# Nanobody mutations against a bacterial HicB-like antitoxin

The target was the HicB-like antitoxin of toxin-antitoxin system domain-containing protein: MVKKIDRNILNYRVIIEKERYENGKIVYSASCPTLGVFDYGDSIEKALKGIKQGIEGVIEFLTEQGKEIPVDYPEESIVTFTQIRVPEKTARLAVA

The starting nanobody, numbered sequentially along its chain, was: EVQLVESGGGLVQAGGSLRLSCVASGITFGLFTLAWYRQPPGNERDWVATIIVVRTNYADSVKGRFTVSRDNAKNTLYLQMNSLEPEDTATYYCWDGERKIWGQGTLVTVSS

The two are predicted to dock like this:
Amino acid sequence: MVKKIDRNILNYRVIIEKERYENGKIVYSASCPTLGVFDYGDSIEKALKGIKQGIEGVIEFLTEQGKEIPVDYPEESIVTFTQIRVPEKTARLAVA
Amino acid sequence: EVQLVESGGGLVQAGGSLRLSCVASGITFGLFTLAWYRQPPGNERDWVATIIVVRTNYADSVKGRFTVSRDNAKNTLYLQMNSLEPEDTATYYCWDGERKIWGQGTLVTVSS
């Protein structure tokens, strides 16, 4: 049986990254690749709140314009990390 | 030529206000994320505020004092800064997230 899209609940992947400044300040970035938007917060919770509110604004705008709304389908994708073994002299790594 | 140009910076006394503008020329601002950053002397750029369409978000250090807005007809992004403190001293930059371009910056100096 093919699952139907619940048009009242839309899914978007959000990528959160911790950004540490030289003075010790931490800011979290939140990005939504599907809509091409991003926001920030001084905590993960605030970054998530900001990006969710931003996504809501984009959906409202696209709806008013009569445009198709891009969405994610969580069951059709996997986000993961993969490990690559490199030769000893192959790369210079960025230092955090 | 395509560029973002910030203006409105200057010297202001603590407790004062300034309004920064960022005008895009050669392009139209993107509709989604636009942002203000600032770079204090000797430090890296620090996020200040974002606007996504009409939804706004602020760093805790400026919330309640700063307001970001946009005027699409004038292709302009604004930052209203009230109750300025010496710690707000920085070069302020605008960022267009869709076009992935920075402005040239405008210096704000807040004296005690």
């Amino acid at each position: 049986m093919v699952k139907k899209i619940d048009r009242n609940i839309l899914n978007y992947r959000v990528i959160i990254e911790k950004e540490r400044y030289e003075n010790g300040k931490i800011v979290y970035s939140a990005s939504c690749p599907t809509l091409g938007v991003f926001d920030y917060g001084d905590s993960i919770e605030k970054a998530l709140k900001g990006i969710k509110q931003g996504i809501e604004g984009v959906i409202e705008f696209l709806t008013e314009q009569g445009k198709e709304i891009p969405v994610d389908y969580p069951e059709e994708s996997i986000v993961t990390f993969t490990q690559i073994r490199v030769p000893e002299k192959t790369a210079r790594l960025a230092v955090a | 030529e395509v560029q973002l140009v910030e203006s409105g910076g200057g010297l202001v006394q603590a407790g004062g206000s300034l309004r920064l503008s960022c005008v895009a020329s050669g392009i139209t601002f993107g509709l989604f994320t636009l942002a203000w950053y600032r770079q204090p002397p000797g430090n890296e750029r620090d996020w200040v505020a974002t606007i996504i369409v009409v939804r706004t978000n602020y760093a805790d250090s400026v919330k309640g004092r700063f307001t970001v807005s946009r005027d699409n007809a004038k292709n302009t992004l604004y930052l209203q800064m009230n109750s300025l403190e010496p710690e707000d001293t920085a070069t302020y930059y605008c960022w267009d997230g869709e076009r992935k371009i920075w402005g040239q910056g405008t210096l704000v100096t807040v004296s005690s």

All structures and binding outcomes here were computed, and none was checked by experiment.

## The CDRs against the target's strand and helix

The first variant was L31E/N57D/G97S. In the nanobody, CDR1 Leu31 lay against target Phe61, CDR2 Asn57 hydrogen-bonded to target Asp39 and the Tyr40 backbone, and CDR3 Gly97 grazed target Phe38. The short version: far worse predicted binding, so the start remained the working design. No reliable complex emerged. Carboxylates facing an aromatic ring and another carboxylate were plausible problems, though their effects could not be separated.

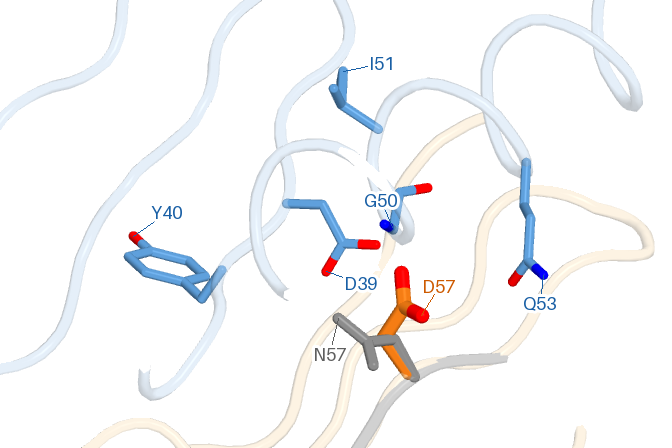
N57D near target Asp39 and Tyr40, overlaid on the earlier pose, with the old side chain gray, the new one orange and target residues blue. Throughout, dashed lines are the polar contacts of just the one model drawn; a bond that most other predictions lack is treated as absent in the text.

Next came I52H/T56Y/N57I, all in CDR2. Ile52 rested on target Val37, Asp39 and Gly54, Thr56 had no lasting contact, and Asn57 made the hydrogen bonds just described. As a result of these mutations, much predicted affinity was lost. The model could not place the nanobody with confidence. An isoleucine side chain cannot hydrogen-bond, and histidine may have suited Ile52's partly greasy site poorly.

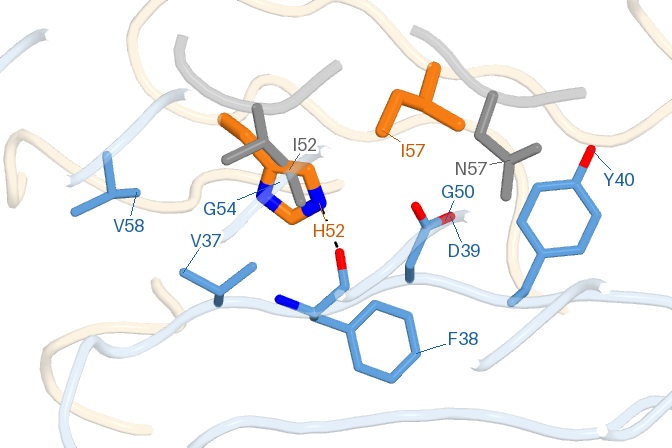
I52H and N57I with target Val37, Asp39, Tyr40 and Gly54.

R55E replaced a CDR2 arginine that lay along target Gln53 to Gly57, hydrogen-bonded to the Gln53 backbone and formed salt bridges with Glu56 and Glu60. With this mutation, recognition of the target was predicted to deteriorate. The new glutamate touched only Gln53 and Gly54. Losing the hydrogen bond and salt bridges probably contributed in this background.

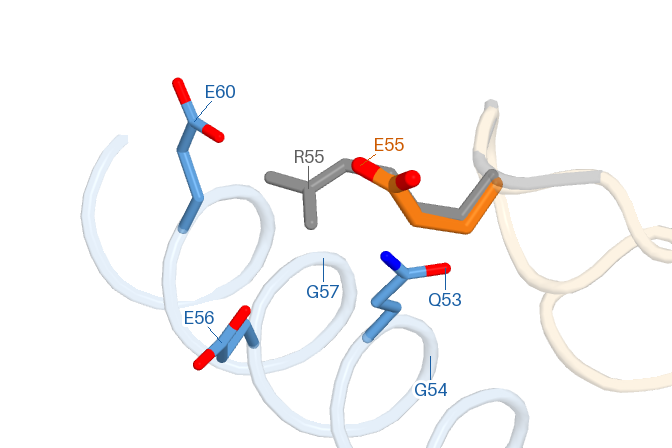
R55E with target Gln53, Gly54, Glu56 and Glu60.

F32I/I52V/N57Q altered CDR1 Phe32, which sat against target Val37 and Val58, along with Ile52 and Asn57, which both met target Asp39. In short, binding was expected to be far worse. No dependable pose was found. Each swap was chemically mild, but two smaller hydrophobes and a longer amide may together have spoiled a close fit.

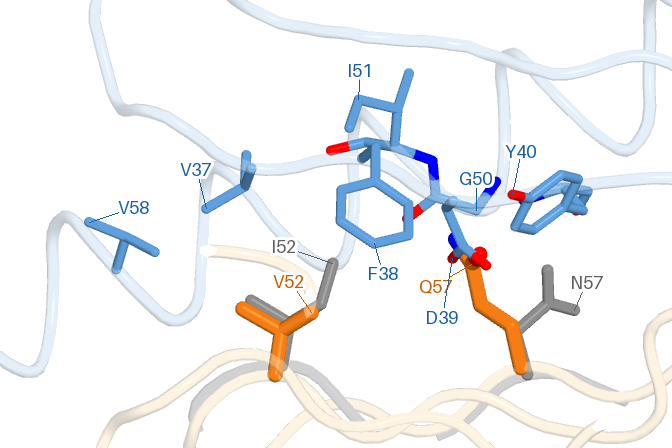
I52V and N57Q near target Val37, Asp39 and Tyr40, overlaid on the earlier pose.

F32Y added a hydroxyl to the ring touching target Val37 and Val58. Predicted affinity was neither gained nor lost to any clear degree, and Phe32 stayed. Tyrosine kept both contacts and also reached target Leu35, suggesting room for the hydroxyl but little reward for it.

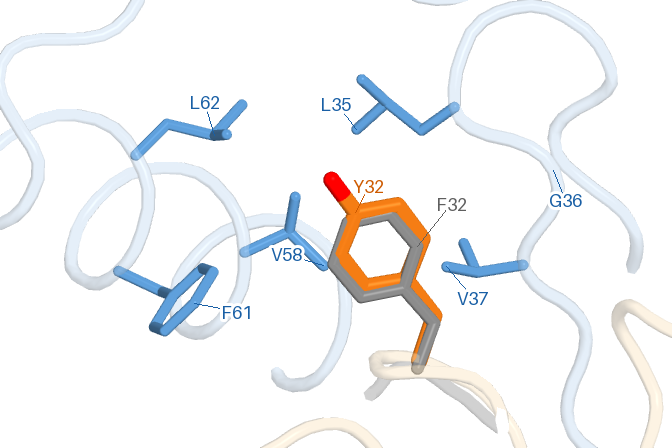
F32Y with target Leu35, Val37 and Val58.

## Around target Phe38 and Phe61

T33F changed a CDR1 threonine that nestled against target Phe38 and hydrogen-bonded to its backbone. Modelled recognition deteriorated sharply, leaving no trustworthy complex. Phenylalanine lacks the hydroxyl and is much bulkier, and either difference could have disrupted the approach to the strand.

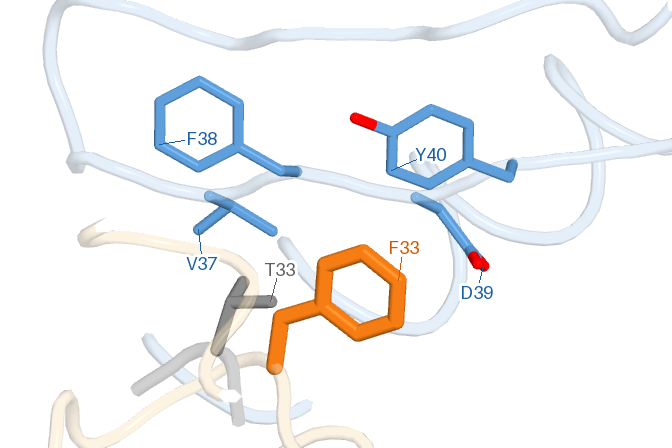
T33F with target Val37, Phe38 and Asp39.

L31R/I52A/R55F replaced the leucine on target Phe61, the isoleucine on Val37, Asp39 and Gly54, and the arginine paired with Glu56 and Glu60. The computed verdict was far worse binding. The nanobody's position became uncertain. Alanine may have left a cavity and phenylalanine could not form salt bridges, but no single mutation could be blamed.

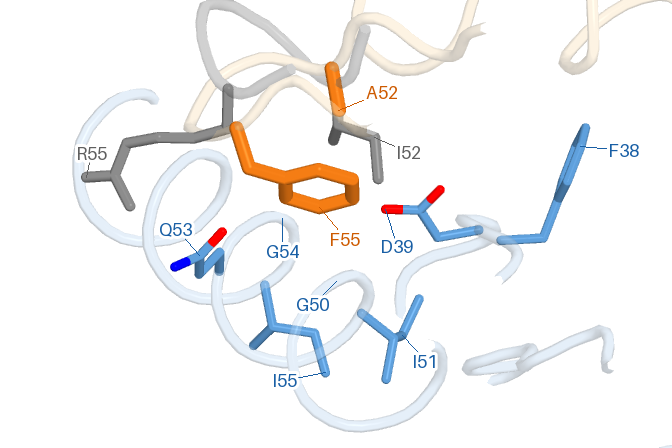
R55F and I52A near target Asp39, Gln53 and Gly54, overlaid on the earlier pose.

G97R put a long, charged side chain where the nanobody's glycine had only brushed target Phe38. The result was a large loss of predicted affinity, with no convincing pose. So faint an original contact explained little. Perhaps space was tight, or CDR3 needed glycine's backbone freedom.

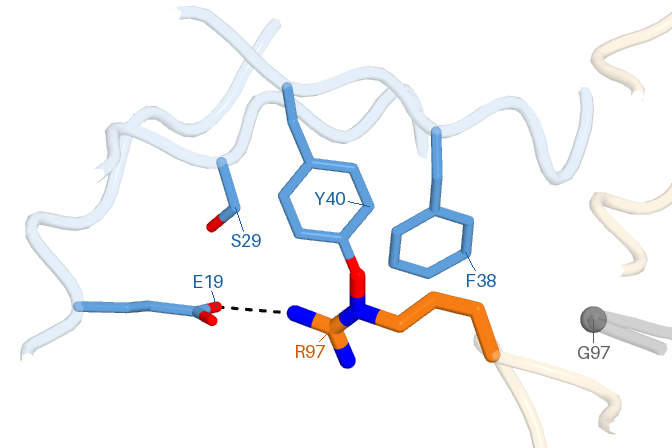
G97R with target Glu19, Ser29, Phe38 and Tyr40.

T33L tried an aliphatic side chain in place of the threonine bonded to the target's Phe38 backbone. Recognition was expected to suffer badly, and the complex could not be modelled reliably. Leucine is smaller than phenylalanine, but it too exceeds threonine in size and offers no hydroxyl.

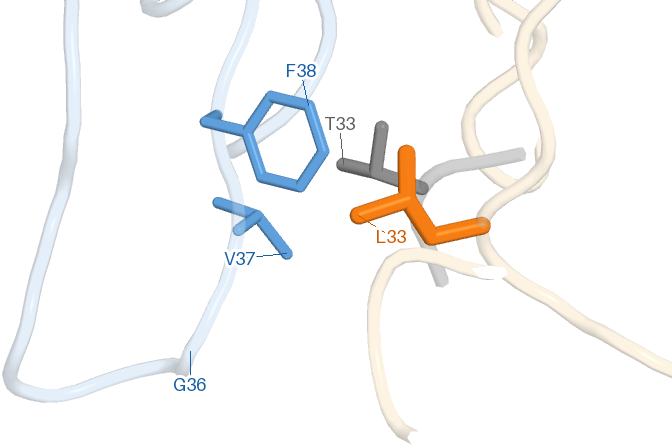
T33L near target Gly36, Val37 and Phe38, overlaid on the earlier pose.

T33W placed tryptophan at that same contact with target Phe38. The short version: binding was predicted to be much weaker. Again no credible arrangement emerged. The indole NH apparently could not stand in for threonine's hydroxyl, consistent with a site needing a small, precisely placed polar group.

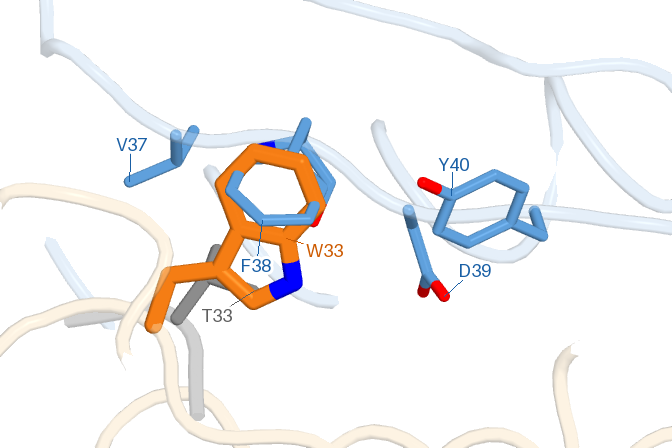
T33W near target Phe38 and Asp39, overlaid on the earlier pose.

L31M exchanged the CDR1 leucine resting on target Phe61 for methionine. Predicted affinity was gained, and this variant became the working design. Met31 touched the same residue, so no new partner explained the gain. Its flexible, sulfur-containing side chain may have settled more comfortably against the ring.

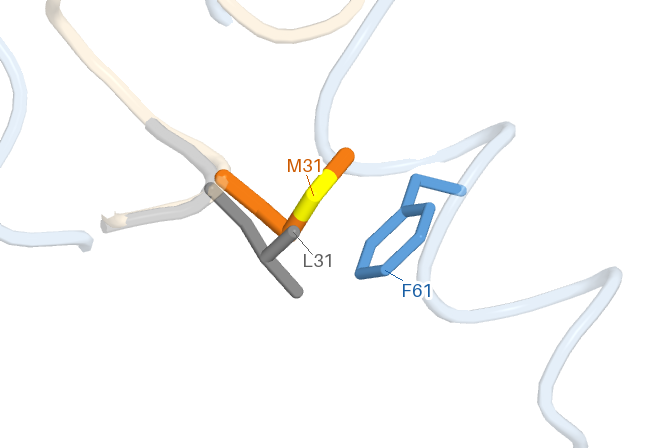
L31M with target Phe61.

## CDR2 and its neighbours

T50S/I52S/N57Y, made with Met31 in place, changed the CDR2 residues surrounding target Asp39. Thr50 and Asn57 hydrogen-bonded to it, and Ile52 lay against it. Recognition was predicted to deteriorate greatly, and no well-defined complex formed in the model. The serines removed packing surface while tyrosine added bulk, which may have undone the fit around the aspartate.

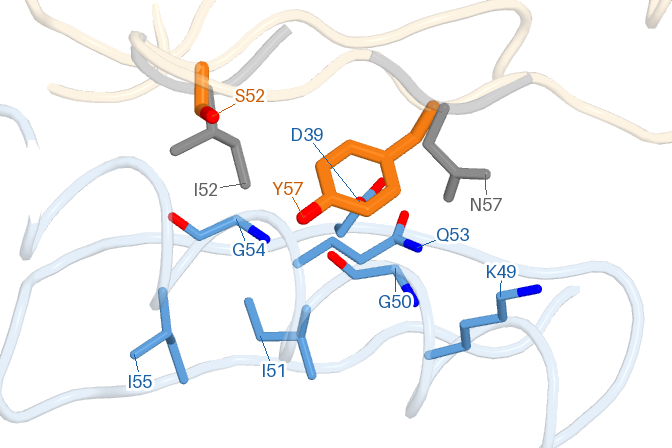
N57Y and I52S near target Asp39 and Gly54, overlaid on the earlier pose.

R55E was then tried on the Met31 design, where Arg55 still bonded to the target's Gln53 backbone and paired with Glu56 and Glu60. In brief, modelled binding was far worse. Glu55 again retained only Gln53 and Gly54. The lost polar interactions were a plausible cause, but did not explain why the penalty was larger this time.

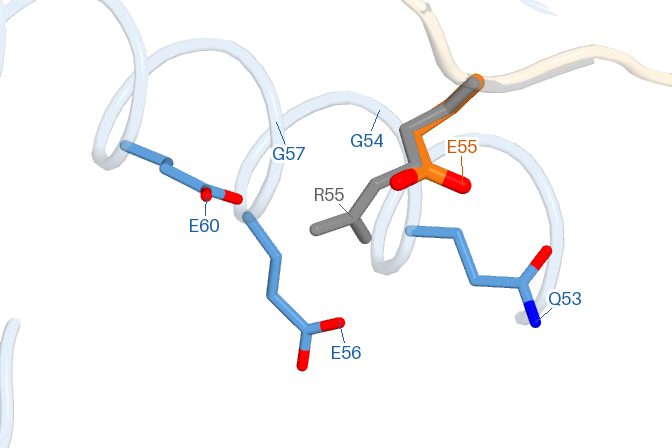
R55E with target Gln53, Glu56, Gly57 and Glu60.

V54K/R55E/W95M combined that charge reversal with changes to CDR2 Val54, which had no persistent target contact, and CDR3 Trp95, which leaned on target Phe38. As a result, modelled affinity rose, and all three mutations joined Met31 in the working design. Lys54 made no steady contact, Glu55 touched Gln53 and Gly54, and Met95 still met Phe38. Framework Asp46 lost its hydrogen bond to target Tyr21.

These contacts did not account for the gain. Since R55E alone had hurt, one or both companions presumably compensated. Lysine might have offset the added negative charge, or methionine might have fitted Phe38 better, but neither was tested alone.

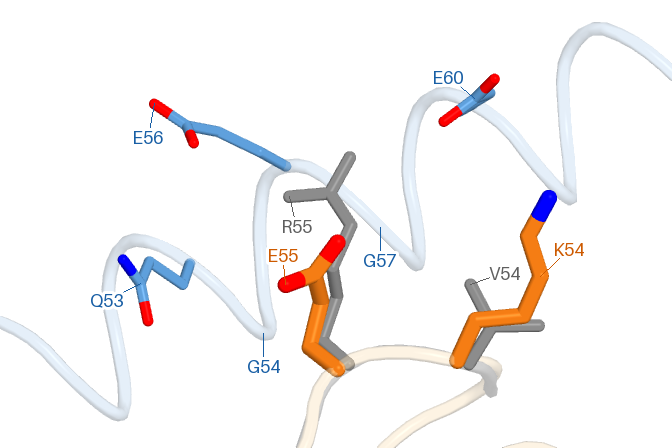
R55E and V54K with target Gln53, Gly54, Glu56 and Glu60.

## The junction of strand and helix

F32L/T33K/N57Q changed Phe32, which now touched target Phe61 as well as Val37 and Val58, plus Thr33 and Asn57, which hydrogen-bonded to the target's Phe38 to Tyr40 stretch. Predicted recognition fell steeply, with no reliable pose. Longer side chains at 33 and 57 may have misplaced those bonds, though the loss of the ring could also have mattered.

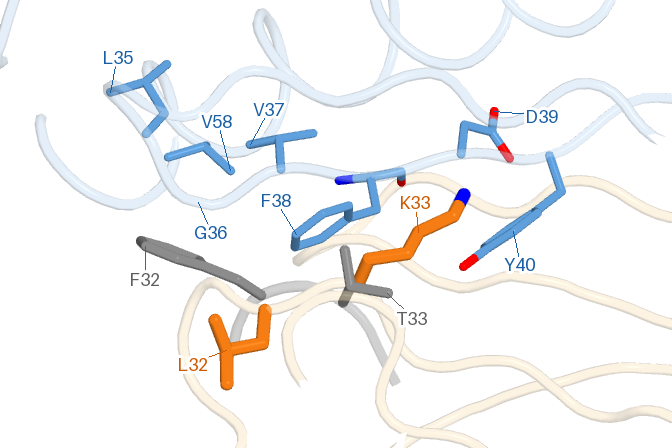
F32L and T33K with target Val37, Phe38 and Val58.

I52E introduced a carboxylate where the nanobody's isoleucine contacted target Val37, Asp39 and Gly54. The short version: far worse predicted binding. The model found no convincing way to seat the nanobody. Burying a negative charge beside Asp39 while giving up hydrophobic packing was the probable cost.

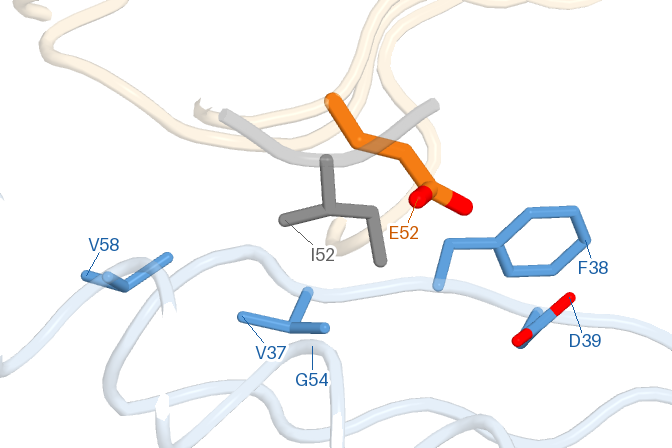
I52E with target Val37, Asp39 and Gly54.

F32T/T50M/G97A altered the phenylalanine on target Val37, Val58 and Phe61, the threonine hydrogen-bonded to Asp39, and the glycine skimming Phe38. Predicted affinity dropped heavily, and the pose was again uncertain. Removing the ring, losing the hydroxyl or crowding position 97 could each have contributed.

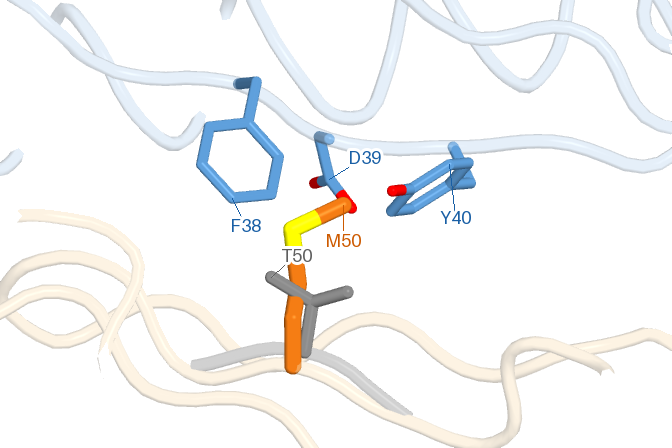
T50M near target Phe38, Asp39 and Tyr40, overlaid on the earlier pose.

## What this target wants

The best design carried L31M/V54K/R55E/W95M. It was predicted to bind far better than the start, with a confidently modelled interface.

Its sequence was: EVQLVESGGGLVQAGGSLRLSCVASGITFGMFTLAWYRQPPGNERDWVATIIVKETNYADSVKGRFTVSRDNAKNTLYLQMNSLEPEDTATYYCMDGERKIWGQGTLVTVSS

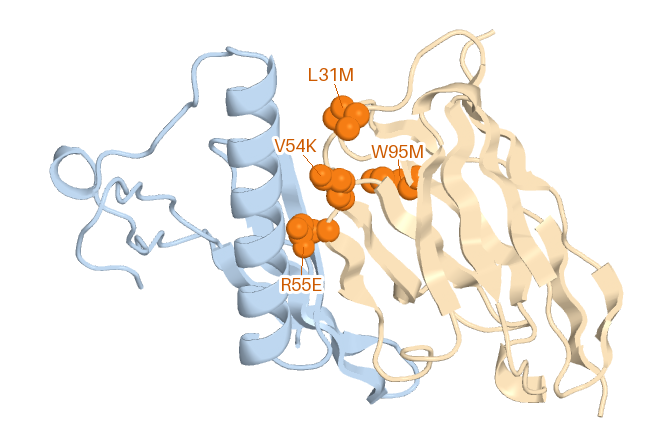
The whole final complex, with the target pale blue, the nanobody pale orange and side chains differing from the start as orange spheres.

The predictions favored compact hydrogen-bonding side chains along the target's strand: nanobody Thr33 at the Phe38 backbone, and Thr50 and Asn57 at Asp39. The evidence was strongest for Thr33, since the other two were changed only in combinations.

Against target Val37, Val58 and Phe61, they favored hydrophobic coverage, with methionine at nanobody position 31, phenylalanine or tyrosine at 32, and isoleucine at 52. Val53 also contacted the helix but was never varied. Nor were framework Tyr37 and Trp47 on target Tyr40, Glu44 by Tyr21 and Glu22, or Asp46 and Asp60, which formed salt bridges with target Lys25 and Lys46.

The predictions argued against bulk at nanobody position 33, glutamate at 52 and arginine at 97. They favored keeping Arg55 over a lone change to glutamate, which came out ahead only in the company of Lys54 and Met95.